This site on a gammaproteobacterial HTH crp-type domain-containing protein poses a mixed chemical problem. Its helices and loops present leucines and isoleucines among acidic side chains, so a binder has to cover greasy surface without leaving buried carboxylates unpaired. All structures and binding outcomes here are predicted rather than measured.

The target: MGNEIAKDQQIHTLLSSYTAEELTASFLLGLSSRYARLSLSPTRFLLPMTRGDIGEYLGLTVETVSRIFTPLQKIGLTSVTNRKIELLDIQNLREIISST

The starting nanobody: QVQLVESGGGLVQAGGSLRLSCAASRRTSSIKTTAWFRQAPGKEREFVAKILRVRSITTYGDSVKGRFTISRDKGKNTVYLQMDSLKPEDTAVYYCAASKLVFTDNTVDDFDYWGQGTQVTVSS

In silico complex, binder last:
Amino acid sequence: MGNEIAKDQQIHTLLSSYTAEELTASFLLGLSSRYARLSLSPTRFLLPMTRGDIGEYLGLTVETVSRIFTPLQKIGLTSVTNRKIELLDIQNLREIISST
Amino acid sequence: QVQLVESGGGLVQAGGSLRLSCAASRRTSSIKTTAWFRQAPGKEREFVAKILRVRSITTYGDSVKGRFTISRDKGKNTVYLQMDSLKPEDTAVYYCAASKLVFTDNTVDDFDYWGQGTQVTVSS
């Protein structure tokens, strides 16, 4: 409920430790978890923000976010149509995130 | 710091086979892509093959496609290059390289860690 500070601290830690690919994968998995907690689909949902907004949230350029989304779809981890995203392989999406 | 050690190089007759190994010393969870490059005398380093940790997706250079196979042994932190139907043109120093990136352009600039290289010589 009042977790805005905790979310900011988690994001700052991720930004200092992770690649852009890891940040983007973590973002998608974070949305998946949030939708699951709301009893919504954890694998098929609307992205709540544009790629530019995602970049601002993660500290990445829109070009960087786009360069990551495209090959994620190409290798079969995601499918994006308009703003609808499908997470096709959550286990391998987690493999993109390194341990710190 | 990650250290990459190549092994398995040597002298082989044309038509023969060799298997190269690339062992990573530690902290391999940050390595997302492993590749082989080669450098023949007087030439620039040339991309040979890569394997992504995610789904073990492989990519090959045109000159080796169909003859070389890259593979990964998760339990040993080791990547292999099986080289079959070797030709004198395959003679080179072979380098193992690794990247923190999943998605690379197959250029030397995308790779963060490099081994010392192992010589492969294919005689006619």

Numbering runs sequentially along each chain rather than following an antibody scheme. Each mutant is made from the best design so far, the template, which changes only where stated.

## Mutant 1: Val54Pro

Val54Pro, in CDR2, is predicted to destabilize the complex severely. The valine rests against the target's Leu77 and Asn92, whereas the proline mutant cannot be placed reliably. Proline restricts the backbone and removes an amide hydrogen, which may distort the loop.

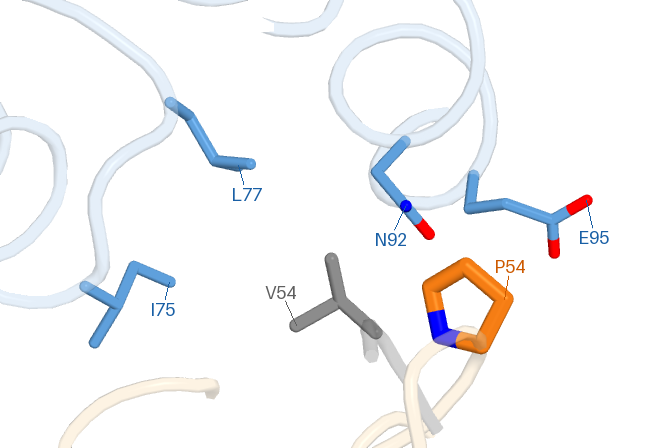
Val54Pro laid onto the template's pose, with the old side chain gray, the new one orange, and target Ile75, Leu77, Asn92 and Glu95 blue. Only one of the repeated predictions is pictured each time, with dashes for its possible hydrogen bonds; the description keeps to bonds found in a majority of the models.

## Mutant 2: Arg55Leu

Arg55Leu, next along CDR2, is predicted to impair binding. The arginine forms a salt bridge with target Asp89, hydrogen-bonds to the Ile75 backbone and lies against Leu77 and Asn92. Leucine gives no dependable pose, plausibly because its side chain can make neither polar interaction.

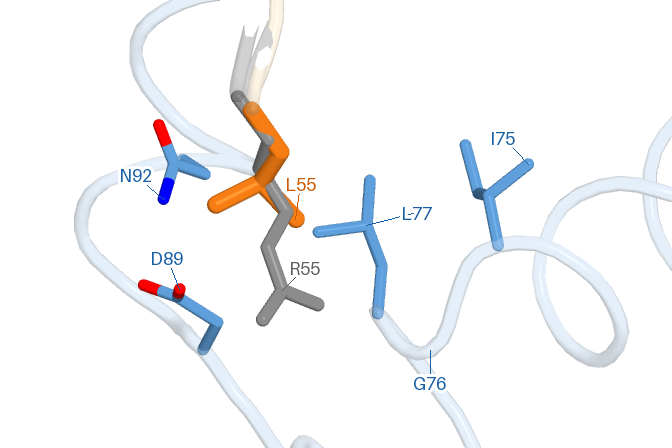
Arg55Leu beside target Ile75, Leu77, Asp89 and Asn92.

## Mutant 3: Ser30Ala

Ser30Ala, in CDR1, leaves predicted binding essentially unchanged. Serine grazes target Ser98, and alanine only brushes Ser98 through Thr100, so the hydroxyl seems to contribute little.

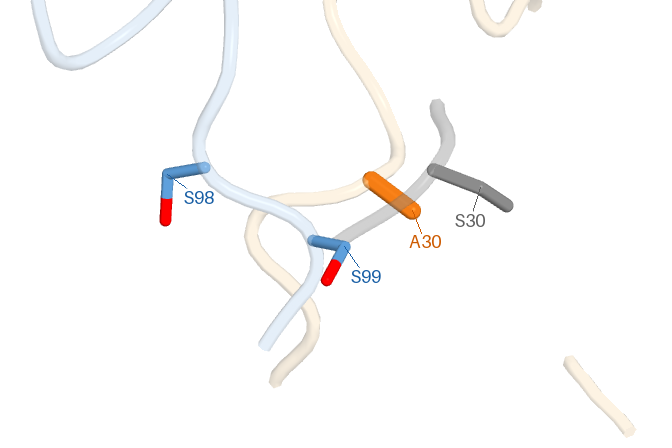
Ser30Ala near target Ser98 and Ser99.

## Mutant 4: Val102Leu

Val102Leu, in CDR3, is predicted to improve binding and becomes the template. Leucine keeps the backbone hydrogen bond to target Glu21 and the contact with Ile96, though it stops packing against Glu21. The binder's Val54 also gains contact with target Glu95. These small shifts do not clearly explain the gain.

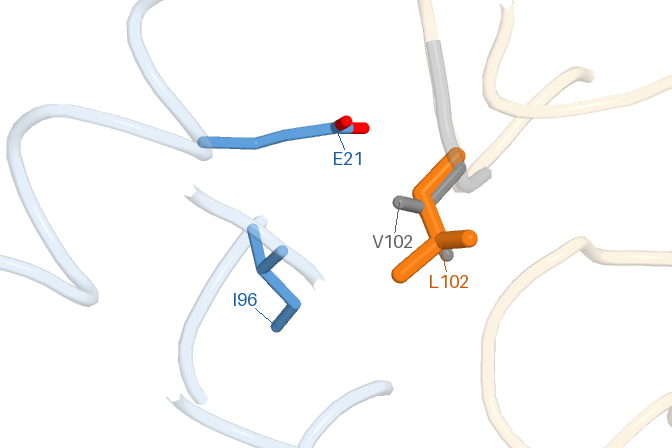
Val102Leu with target Glu21 and Ile96.

## Mutant 5: Ser29Asn and Val54Leu

Together, Ser29Asn in CDR1 and Val54Leu in CDR2 are disfavored by the calculation. Asn29 still touches target Ser99 but loses the hydrogen bond to its backbone. Leu54 keeps target Leu77 and Asn92 while giving up Glu95 and Ile96. Either substitution could be responsible.

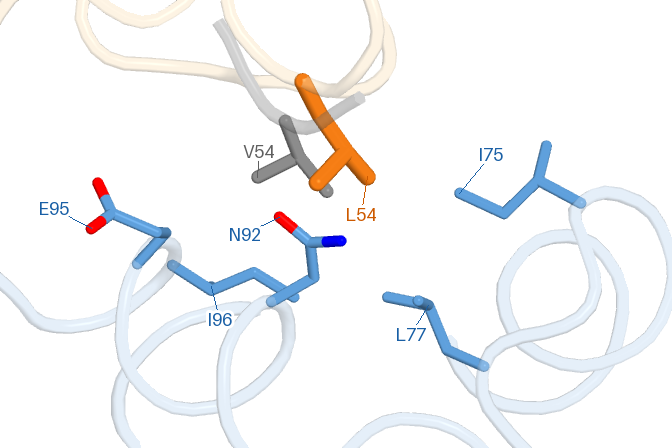
Val54Leu among target Leu77, Asn92, Glu95 and Ile96.

## Mutant 6: Arg27Tyr and Lys32Tyr

The CDR1 pair Arg27Tyr and Lys32Tyr is predicted to impair binding greatly, and no credible pose emerges. Arg27 only skims target Thr100, but Lys32 forms a salt bridge with target Glu22. Trading that charge for a bulky ring is the likelier cause, although the pair is not separated.

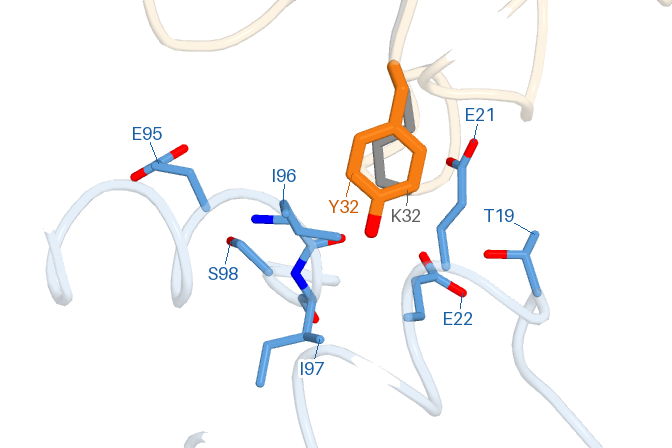
Lys32Tyr laid onto the template's pose, near target Glu21, Glu22, Glu95 and Ile96.

## Mutant 7: Arg27Leu and Phe103Leu

With Arg27Leu in CDR1 and Phe103Leu in CDR3, the nanobody is predicted to bind far worse, and its placement becomes uncertain. Arg27 is peripheral, whereas Phe103 covers the target's hydrophobic Pro71, Leu72 and Ile75. Suspicion falls on the lost ring, but this mutant alone cannot establish that.

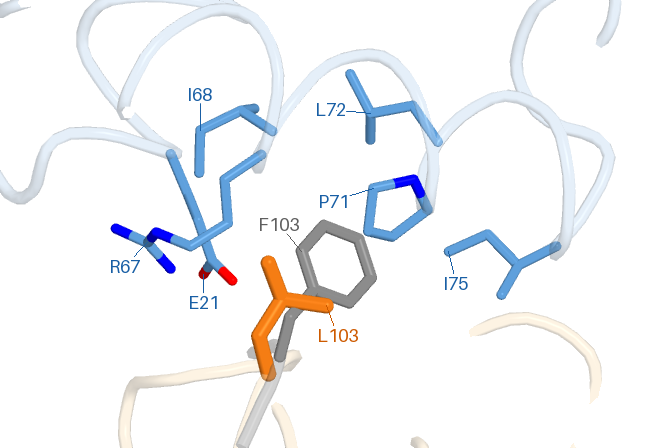
Phe103Leu facing target Glu21, Pro71, Leu72 and Ile75.

## Mutant 8: Arg55Tyr

Arg55Tyr is predicted to stabilize the complex and is carried forward. Tyrosine lies on target Leu77 and replaces the salt bridge to Asp89 with a hydrogen bond. A ring with a polar tip seems to suit this boundary between greasy and acidic surface, enough to offset losses that include binder Lys32's salt bridge to target Glu22.

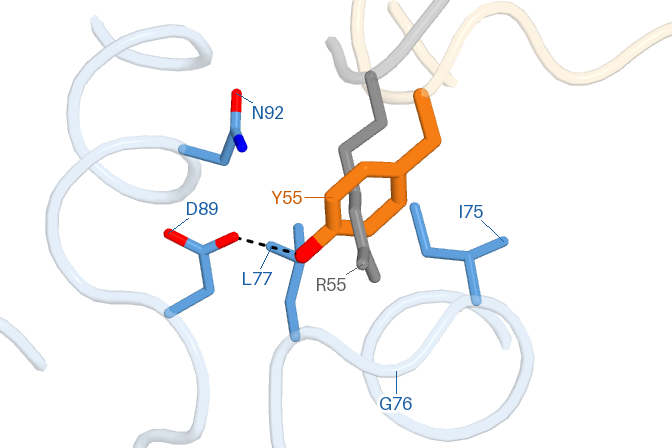
Arg55Tyr beside target Ile75, Leu77, Asp89 and Asn92.

## Mutant 9: Phe103Leu

Phe103Leu on its own is strongly disfavored by the calculation. No reliable pose remains, even with the binder's Arg27 intact. Leucine is hydrophobic, but probably lacks the broad face needed to span target Pro71, Leu72 and Ile75.

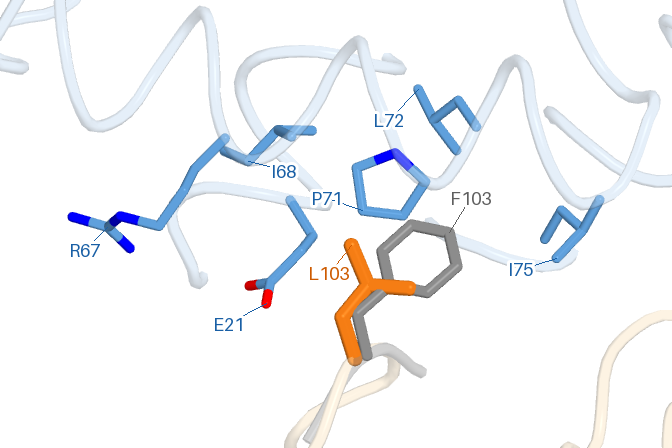
Phe103Leu with target Ile68, Pro71, Leu72 and Ile75.

## Mutant 10: Leu102Ile

The Leu102Ile mutant is predicted to bind worse, and in a different pose. Residue 102 leaves target Glu21 and Ile96 for Leu14, Tyr18, Leu23 and Ser26, with its backbone hydrogen-bonded to Ser26. Branching at the beta carbon may fit the original arrangement poorly.

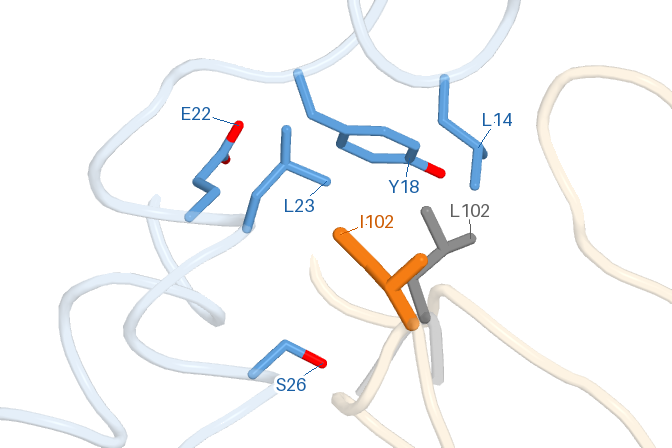
Leu102Ile with the old binder laid onto the new pose, near target Leu14, Tyr18, Leu23 and Ser26.

## Mutant 11: Phe103Met

Phe103Met is predicted to destabilize the complex greatly. Phenylalanine combines packing around target Leu72 with a backbone hydrogen bond to Glu21, while methionine yields no trustworthy pose. A flexible chain apparently cannot stand in for the rigid ring.

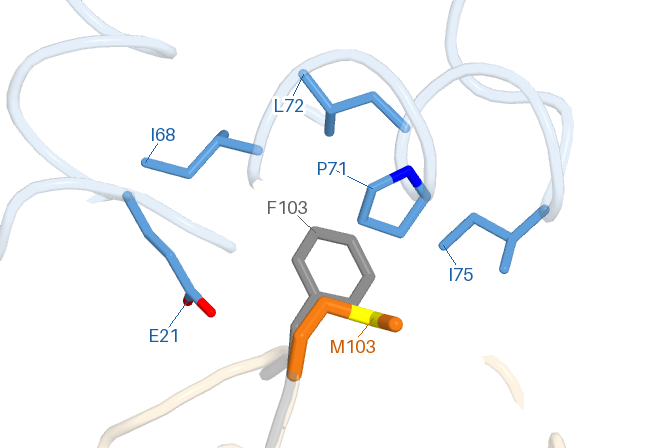
Phe103Met laid onto the template's pose, facing target Glu21, Pro71, Leu72 and Ile75.

## Mutant 12: Ser29Gly and Lys100Arg

Ser29Gly in CDR1 and Lys100Arg in CDR3 are jointly predicted to improve binding, and both enter the template. The lysine has no consistent partner, but arginine forms a salt bridge with target Glu22, lies along Thr19 and hydrogen-bonds to the Ser17 backbone. Gly29 exchanges serine's bond to target Ser99 for a backbone-to-backbone bond with Thr100. The arginine's contacts are suggestive, but the credit cannot be divided.

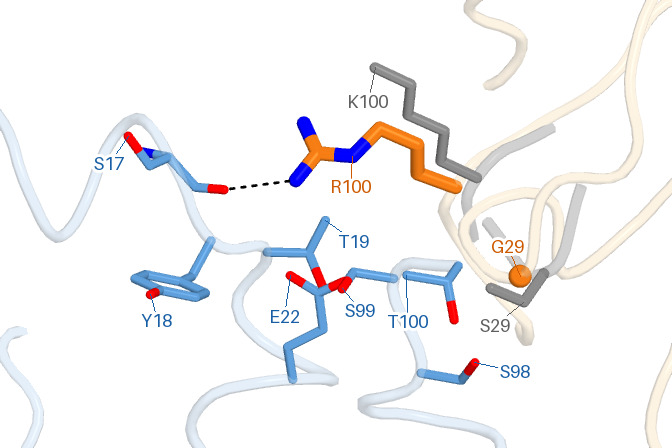
Ser29Gly and Lys100Arg with target Ser17, Thr19, Glu22, Ser99 and Thr100.

## Mutant 13: Leu102Val

The reversion Leu102Val is predicted to impair binding sharply. Valine keeps the backbone bond to target Glu21 but now misses Ile96. The binder's Val54 and Arg100 also lose their packing against target Leu77 and Thr19, respectively. Leucine's length and more distant branch point may help seat the whole interface.

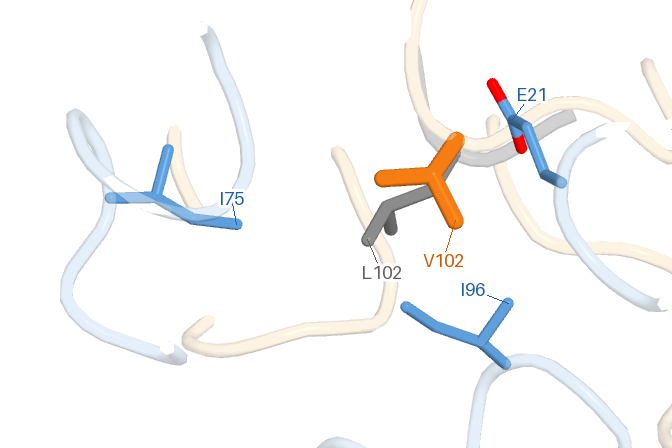
Leu102Val near target Glu21, Ile75 and Ile96.

## Mutant 14: Phe103Val

The calculation strongly disfavors Phe103Val. The mutant has no well-defined pose, and valine is presumably too short to cover target Pro71, Leu72 and Ile75 as the ring does.

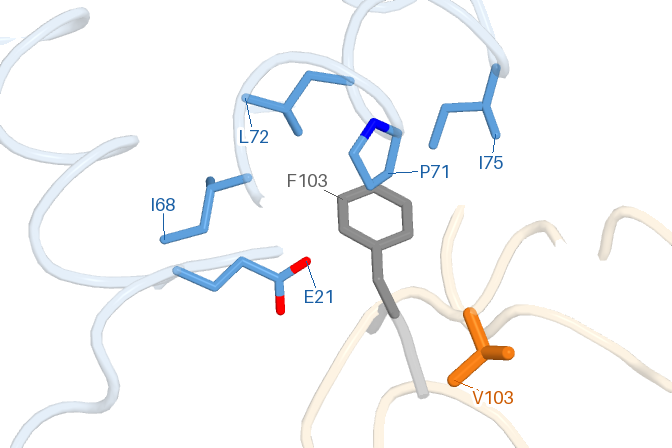
Phe103Val opposite target Glu21, Pro71, Leu72 and Ile75.

## Mutant 15: Ser30Leu

Ser30Leu is favored by the calculation and joins the template. Serine only skirts the target's C-terminal tail, whereas leucine settles against Ser99, and the binder's Lys32 gains contact with target Glu95. Since alanine makes no difference here, added reach probably matters more than removing the hydroxyl.

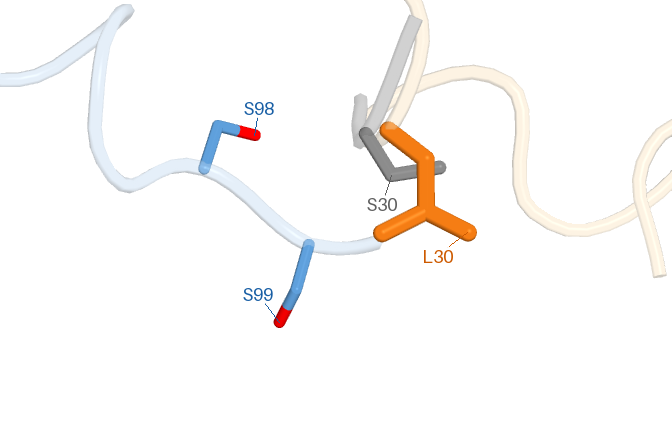
Ser30Leu alongside target Ser98 and Ser99.

## Mutant 16: Tyr55Asn

The Tyr55Asn mutant is predicted to bind much worse. Asparagine hydrogen-bonds to target Asn92 and the Ile75 backbone but abandons Leu77 and Asp89. Other polar contacts appear, while the binder's Gly29 and Leu30 lose their hold on the target's tail. The new bonds apparently cannot repay these losses.

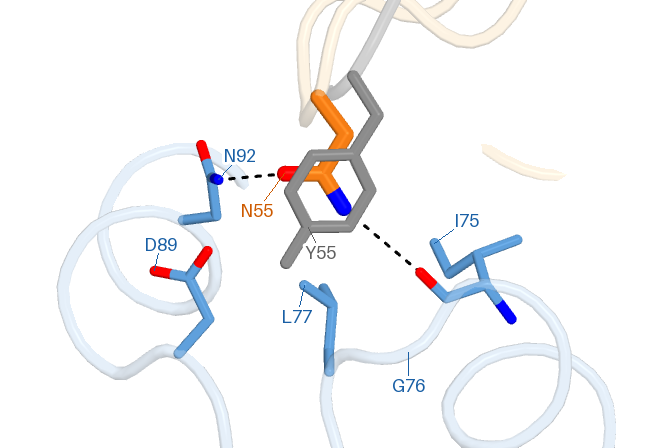
Tyr55Asn among target Ile75, Leu77, Asp89 and Asn92.

## Mutant 17: Arg100Asn

Arg100Asn is predicted to destabilize the complex severely, leaving no convincing pose. Short and neutral, asparagine cannot form the salt bridge to target Glu22 and probably cannot reach along Thr19 to Ser17.

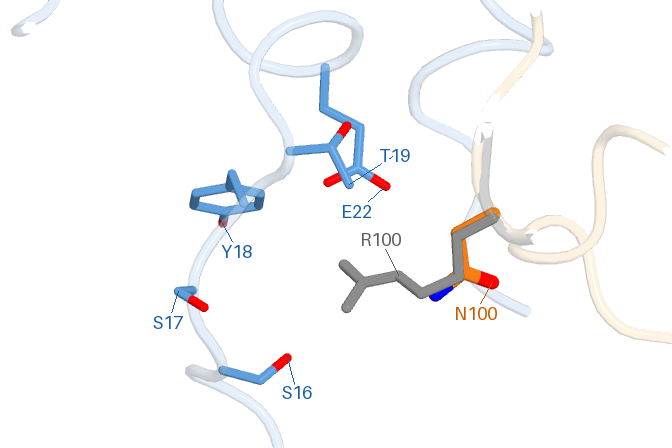
Arg100Asn laid onto the template's pose, near target Ser17, Thr19 and Glu22.

## Mutant 18: Arg53Asn

Arg53Asn, in CDR2, is heavily disfavored by the calculation. Arginine both leans on target Glu95 and pairs with its charge. With asparagine the binder's position is unresolved, suggesting that length, charge or both are needed.

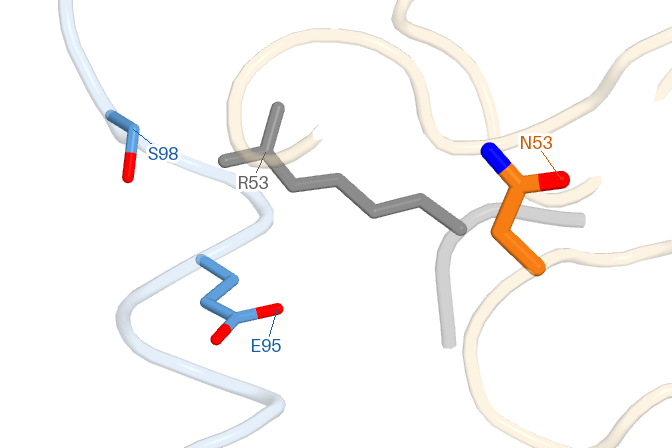
Arg53Asn beside target Glu95 and Ser98.

## The resulting design

Mutant 15 is the best overall and is predicted to bind far better than the starting nanobody. It carries Ser29Gly, Ser30Leu, Arg55Tyr, Lys100Arg and Val102Leu, and its interface is modelled with confidence.

Its sequence: QVQLVESGGGLVQAGGSLRLSCAASRRTGLIKTTAWFRQAPGKEREFVAKILRVYSITTYGDSVKGRFTISRDKGKNTVYLQMDSLKPEDTAVYYCAASRLLFTDNTVDDFDYWGQGTQVTVSS

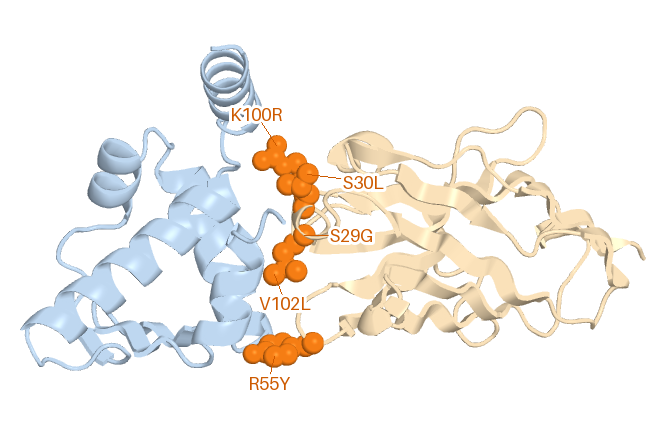
The whole final complex, with the target pale blue, the binder pale orange and the side chains that differ from the start as orange spheres.

## What this target wants

The predictions favor a hydrophobic center supplied by CDR3, with phenylalanine at 103 over target Pro71, Leu72 and Ile75, leucine at 102 against target Ile96, and both backbones bonded to target Glu21. In CDR2 they favor a compact valine at 54 and a side chain at 55 that both covers target Leu77 and reaches Asp89, with tyrosine preferred to arginine.

Around this center, they favor arginines at binder positions 53 and 100, paired with target Glu95 and Glu22. Leucine at 30 adds contact with the target's tail, as does glycine at 29, though the glycine is never tested alone.

They disfavor leucine, methionine or valine in place of the ring at 103, beta-branched residues at 102, proline at 54, a purely aliphatic residue at 55, and shortening 53, 55 or 100 to asparagine.